# Tuning a minibinder against a Streptomyces ATP-grasp protein

The target is an MvdC/MvdD family ATP-grasp protein from an unclassified Streptomyces.

Target sequence: MDDDLVLVVTQLDDVTADLVIEELNGRGTPVVRLDPGDFPHAITMDVHADSGGLSGAIATATRLVDVTTVQSVYWRRPRPYTAPGLTGDDARWAIDQSRYGLGGVLAALPRAGYVQPSMEGP

Starting binder: MSELEEFEARLEELKNFAEGFPEDEIPRYIAKTFKRALRLFRKMSPENRKLFRQMMKPTIAIYEKYIKENYGEEFFQ

The predicted pose of the binder on its target:
């Protein structure tokens, strides 16, 4: 009951995600939408490893999510990551680190499993 | 110690720990990753260091999880 939150990972302009969120809201399922393209400027992650796995919080402009409450992650079409202050190969490296780090955290959170309905993205 | 100084020290600590296992593939990758992160961080403006710290938090969390799961007693001091 308390651990049934769904994270929907996508850009704002995603009609399919809008419909899924409406359905979840209609069922009373807690849902939070976030776009990795707002990371790290407008989304922060204060997560750390402990003996039980990952704990901490993800913050967006409007929501604060206790990561231990996330049951599943619905990965869609996020905007590209950014690499402020870096250029060339260093920017590409930093973007890869964000993808693997944030992606790794999101994959490690769900109790029921990681959900990625699109097979085309990273 | 400031948040940025703590972050730099943590990167150094994780890099040094991973370098203790040079025959293991994943620790070598972790060490390489944090060595590059330190190099970039030290060259950045203070403003960009704040953003870089936030950017690296999930990556650090994932590597800390791996380390605790596979080298736990050696990592806890």
């Amino acid at each position: 009951m308390d651990d049934d939150l769904v994270l929907v990972v996508t850009q704002l302009d995603d009609v399919t995600a809008d419909l899924v969120i409406e359905e979840l809201n209609g069922r009373g399922t807690p849902v939070v939408r976030l776009d990795p393209g707002d990371f790290p400027h407008a989304i922060t992650m204060d997560v750390h490893a402990d003996s039980g796995g990952l704990s901490g919080a993800i913050a967006t402009a409007t929501r604060l999510v206790d990561v231990t409450t996330v049951q599943s992650v619905y990965w869609r079409r996020p905007r590209p990551y950014t690499a402020p202050g870096l250029t060339g190969d260093d920017a590409r490296w930093a973007i890869d680190q964000s993808r693997y780090g944030l992606g790794g955290v999101l994959a490690a959170l769900p109790r029921a499993g990681y959900v990625q309905p699109s097979m085309e993205g990273p | 110690m400031s948040e940025l100084e703590e972050f730099e020290a943590r990167l150094e600590e994780l890099k040094n720990f991973a370098e203790g296992f040079p025959e293991d593939e994943i620790p070598r990758y972790i060490a390489k990753t944090f060595k590059r992160a330190l190099r970039l961080f030290r060259k950045m403006s203070p403003e960009n260091r704040k953003l870089f710290r936030q950017m690296m938090k999930p990556t650090i969390a994932i590597y800390e999880k791996y380390i605790k799961e596979n080298y736990g007693e050696e990592f806890f001091q």

All structures here are computed models, so every effect on binding is a prediction, not a measurement.

## Round 1: F52→H/K65→Q

In models of the complex, the F52→H/K65→Q variant binds about as favorably as the starting binder. On the binder's third helix, histidine keeps phenylalanine's contact with target W93, and glutamine rests against target L54 as lysine did. Both replacements seem able to do the old jobs, but the starting binder remains the working design.

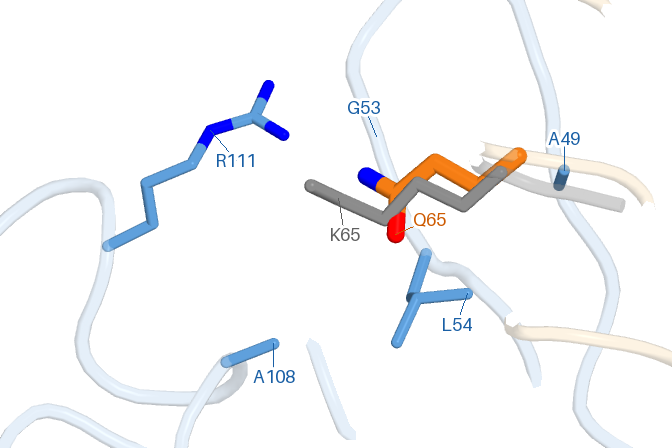
K65→Q near target A49 and L54, with the old side chain gray, the new one orange and target residues blue. Only one of the repeated predictions is pictured each time, with dashes for its possible hydrogen bonds; the discussion ignores those that don't recur across predictions.

## Round 2: R36→L

With R36→L present, the binder's predicted hold on the target loosens sharply. Arginine, on the second helix, forms a salt bridge with target D90 and lies against target W93. Leucine still reaches the tryptophan but cannot pair with the aspartate, which suggests the charge matters. R36 stays.

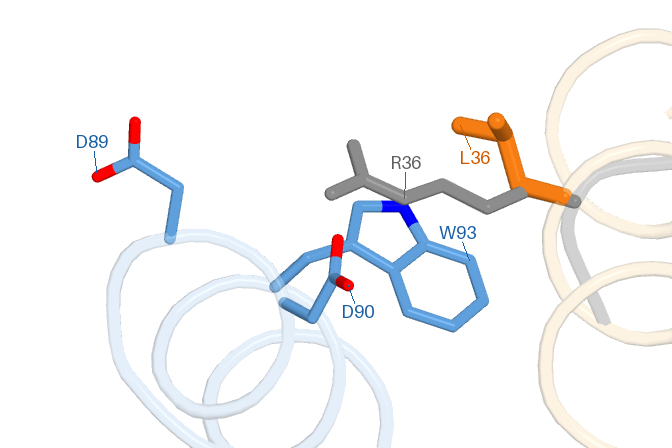
R36→L beside target D89, D90 and W93.

## Round 3: N48→S/F52→V

Carrying N48→S/F52→V, the binder is impaired in predicted binding. Serine, like asparagine, only grazes the target loop around G85. Valine gives up phenylalanine's contact with target W93, which histidine preserved earlier. A ring may suit position 52, though neither round changes it alone. The pair is dropped.

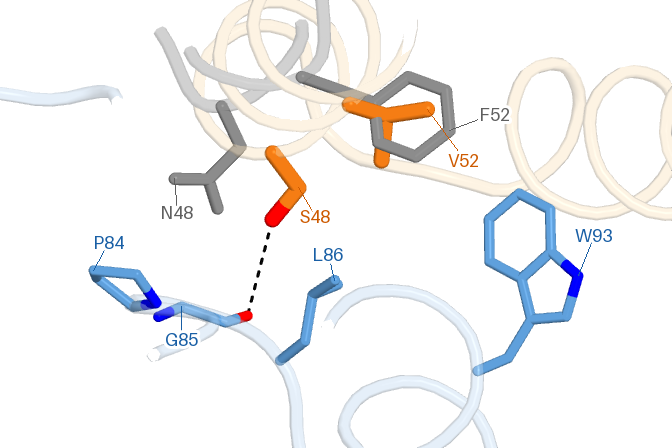
N48→S/F52→V with target P84, G85, L86 and W93.

## Round 4: L51→A

The L51→A variant is predicted to bind less tightly than the working design. Leucine, on the third helix, touches both H41 and P84 in the target's loops, while alanine reaches only P84. The smaller side chain probably leaves this spot underfilled, and new contacts elsewhere do not compensate. L51 is kept.

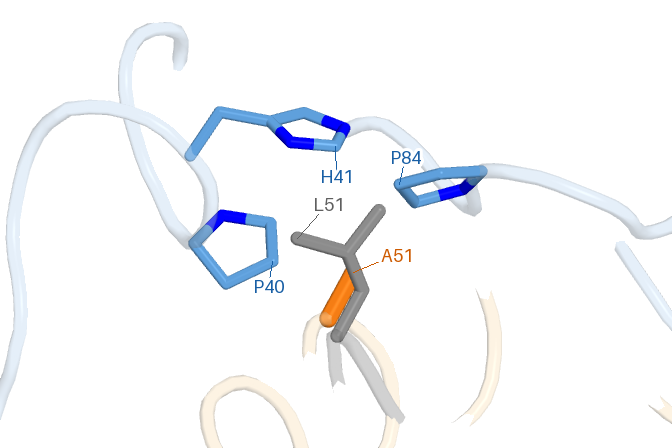
L51→A near target P40, H41 and P84.

## Round 5: L40→P

According to the structural model, L40→P decreases binding. The binder's leucine nestles against target L86, D90 and W93, whereas proline retains only D90. Besides losing hydrophobic contact, proline lacks a backbone NH and may strain the second helix. The working design keeps its leucine.

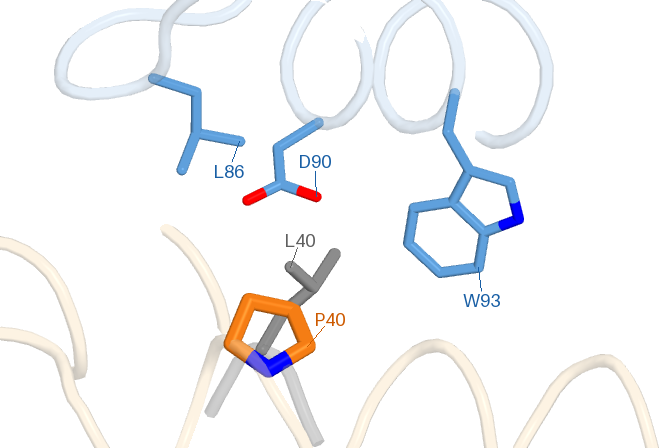
Binder change L40→P beside target L86, D90 and W93.

## Round 6: N48→D/I62→A

In the modeled complex, N48→D/I62→A binds far less favorably than the working design. No reliable binding pose emerges, so the new contacts cannot be read. Alanine removes most of a side chain that covered target G104 and V105, and aspartate adds a charge at the interface's edge. Either could be responsible, and neither is kept.

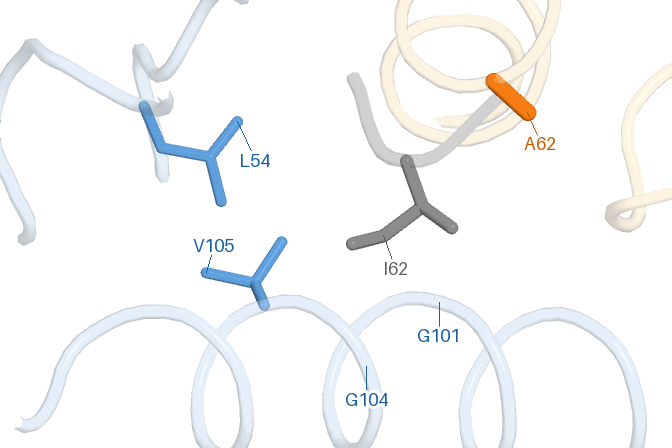
I62→A overlaid on the earlier design's pose, near target G101, G104 and V105.

## Round 7: Q54→N/Y63→R

Once Q54→N/Y63→R is in place, the binder's hold is expected to tighten. Both original residues, on the third helix, only skim the target. The shorter asparagine hydrogen-bonds to the backbone of target P40 and I43 and sits against P40 and T44. Arginine lies along target Y100 and hydrogen-bonds to it. Both look useful, although their contributions cannot be separated. This becomes the working design.

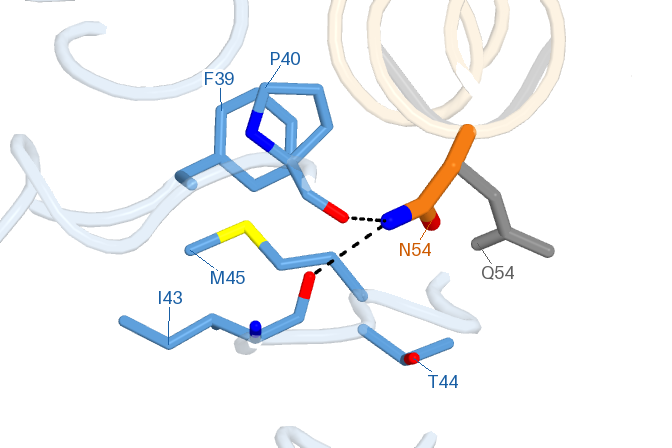
Q54→N beside target P40, I43 and T44.

## Round 8: L51→K

Carrying L51→K, the binder is severely impaired in predicted binding, and the model cannot place it with confidence. Lysine brings a charge to the spot leucine filled between target H41 and P84, where it may be costly to bury. Together with the alanine result, this points to a need for nonpolar bulk. L51 stays.

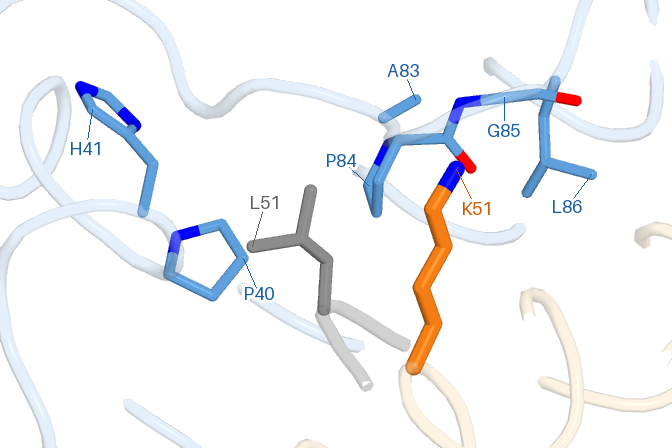
L51→K overlaid on the earlier design's pose, near target H41 and P84.

## Round 9: R36→E

The R36→E variant is computed to bind far less tightly than the working design, with no dependable pose. Glutamate puts a negative charge where arginine paired with target D90, close to target D89, so repulsion is plausible. Since neutral leucine also fared badly, losing the arginine may be damaging enough by itself. The change is discarded.

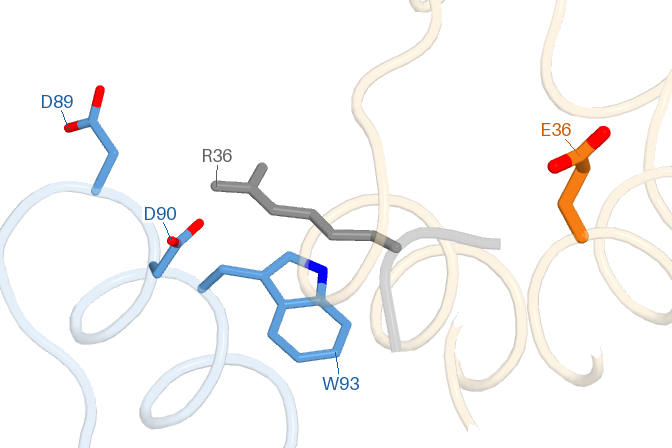
R36→E overlaid on the earlier design's pose, beside target D89, D90 and W93.

## Round 10: L40→A/L51→I

The model has L40→A/L51→I greatly decreasing binding. Alanine makes no lasting contact where leucine met target L86, D90 and W93. Isoleucine, branched nearer the backbone, touches target P40 instead of H41 and P84. Both hydrophobic sites are disturbed at once, so the blame cannot be divided. Both leucines remain.

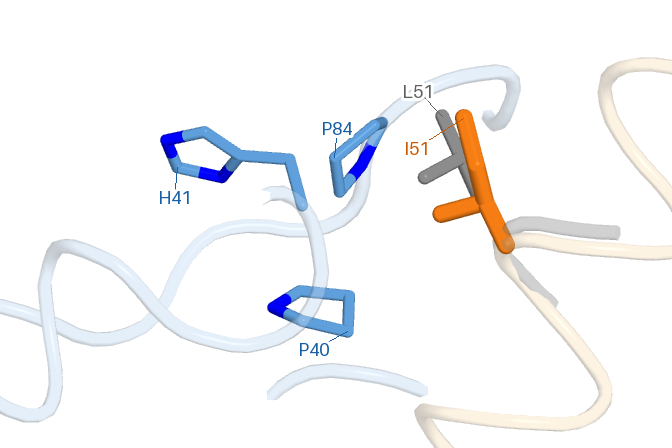
L51→I among target P40, H41 and P84.

## Round 11: K57→L/R63→K

Modeled with the target, K57→L/R63→K binds much less favorably than the working design. Leucine still touches target D46 but forfeits lysine's salt bridge. At position 63, lysine keeps the positive charge yet loses target Y100, only brushing Q97. Arginine's flat guanidinium group may suit the tyrosine better, though the lost bridge could also contribute. Neither change is adopted.

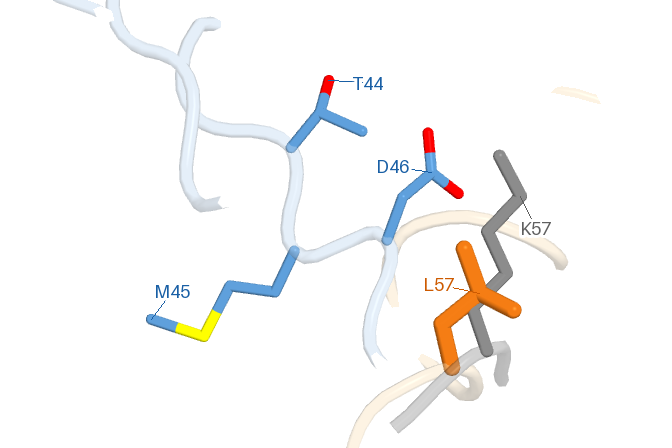
K57→L next to target T44, M45 and D46.

## Round 12: M55→L

Provided M55→L is present, the predicted hold tightens. Leucine, on the third helix, touches target P40 and A94 just as methionine did, so the contacts do not explain the gain. A less flexible side chain may simply cost less to fix in place. L55 joins the working design.

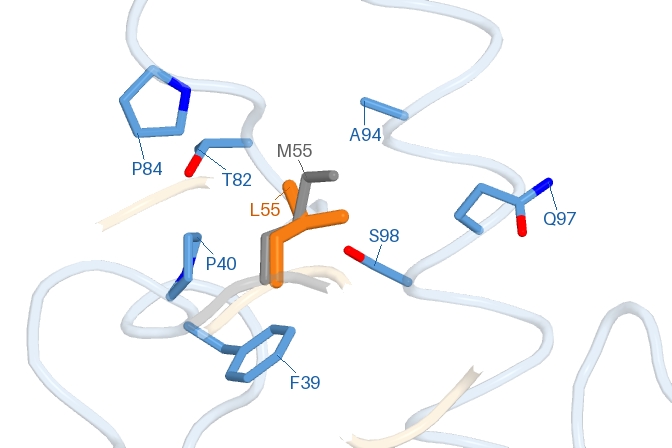
M55→L surrounded by target F39, P40, A94 and Q97.

## Round 13: N54→R/R63→Y

Carrying N54→R/R63→Y, the binder falls behind the working design in predicted binding. By now asparagine hydrogen-bonds to the backbone of target P40, I43 and M45, and the longer arginine keeps only the bond to P40. The restored tyrosine touches target Y100 without hydrogen-bonding to it. Either loss could explain the decline, and N54 and R63 stay.

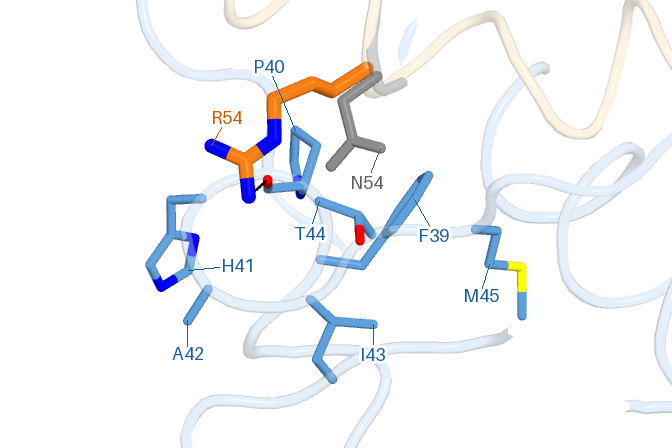
N54→R along target P40, I43, T44 and M45.

## Round 14: A61→L/I62→M

The A61→L/I62→M variant is predicted to bind more tightly than the working design. On the third helix, alanine touched only target V47, while leucine also reaches M45, H48 and A49. Methionine keeps isoleucine's contacts with target Y100, G104 and V105 and adds G101. Elsewhere, binder R36 gains a hydrogen bond to the backbone of target D89.

The broader nonpolar coverage appears to outweigh some losses, including binder K57's salt bridge with target D46 and binder N54's bond to target M45. Both changes are carried forward.

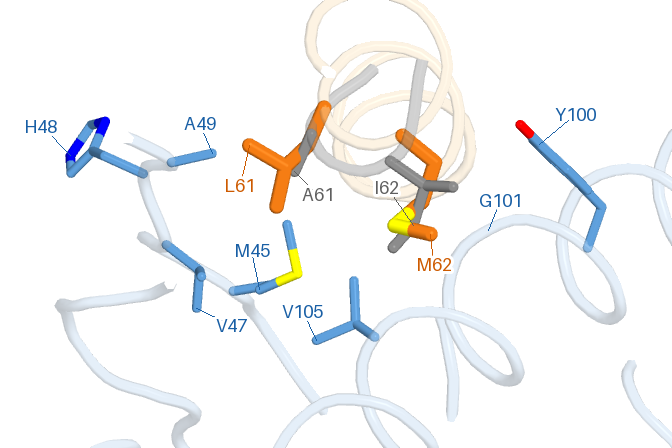
A61→L/I62→M against target M45, V47, A49, Y100 and V105.

## Round 15: N54→Q/P58→G

According to the model, N54→Q/P58→G reduces binding. Glutamine touches target T44 but loses asparagine's backbone hydrogen bonds. Proline fitted against target F39, M45, G101 and L102, whereas glycine makes only glancing contact and may leave the third helix floppier. Either change could account for the result, and both are set aside.

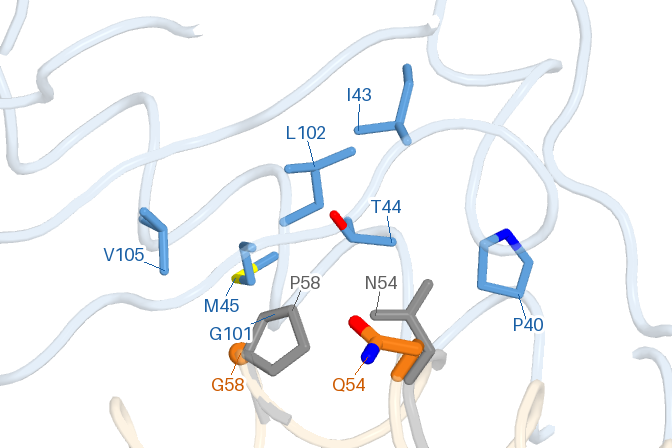
N54→Q/P58→G near target P40, I43, M45, G101 and L102.

## Round 16: L40→F

In the computed complex, L40→F binds less favorably than the working design. Phenylalanine meets the same target residues as leucine: L86, D90 and W93. However, binder R36 loses its hydrogen bond to the backbone of target D89, hinting that the larger ring nudges its surroundings. Leucine is retained.

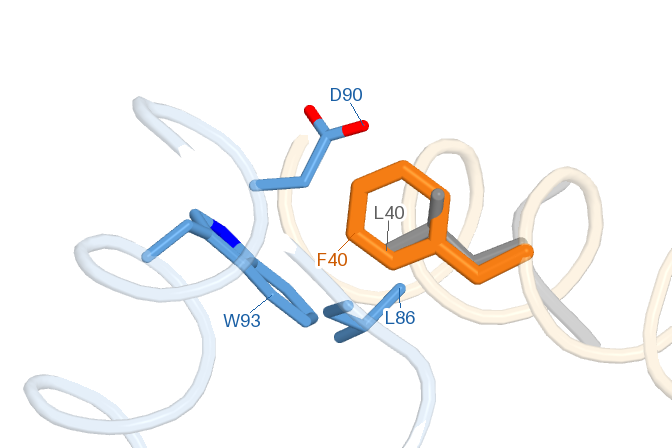
L40→F beside target L86, D90 and W93.

## What this target wants

The best design comes from round 14 and carries Q54→N/M55→L/A61→L/I62→M/Y63→R. It has a confidently modeled interface and is predicted to bind far better than the starting binder.

Final binder: MSELEEFEARLEELKNFAEGFPEDEIPRYIAKTFKRALRLFRKMSPENRKLFRNLMKPTILMREKYIKENYGEEFFQ

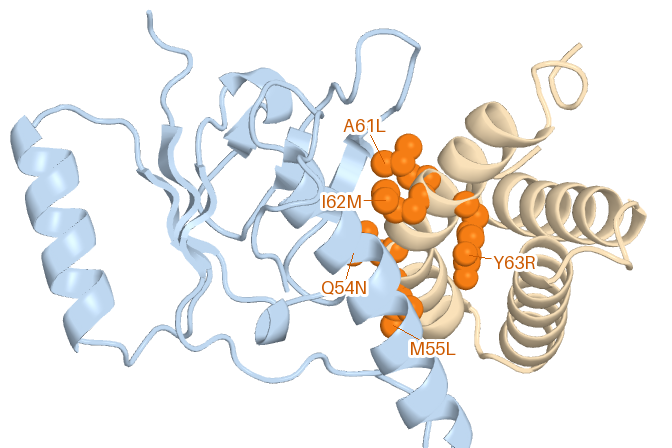
The final complex, with the target pale blue, the binder pale orange and side chains that differ from the start as orange spheres.

On the binder's second helix, the predictions favor arginine at 36, paired with target D90, and leucine at 40, against target L86 and W93. On the third, they favor leucine at 51, between target H41 and P84, and leucine at 55, against target P40 and A94.

Other preferences rest on paired changes and are less certain. Position 52 seems to suit a ring facing target W93, position 54 a short amide that bonds to the target backbone, and position 63 an arginine along target Y100. Proline at 58, leucine at 61 and methionine at 62 supply nonpolar cover across the target's M45–A49 stretch and Y100–V105 helix.

The models argue against leucine or glutamate at 36, alanine or lysine at 51, and proline or phenylalanine at 40. Shrinking positions 40, 52, 58 or 62 also accompanies weaker predicted binding. Overall, they favor well-fitted hydrophobic side chains, with polar groups placed where the target offers a partner.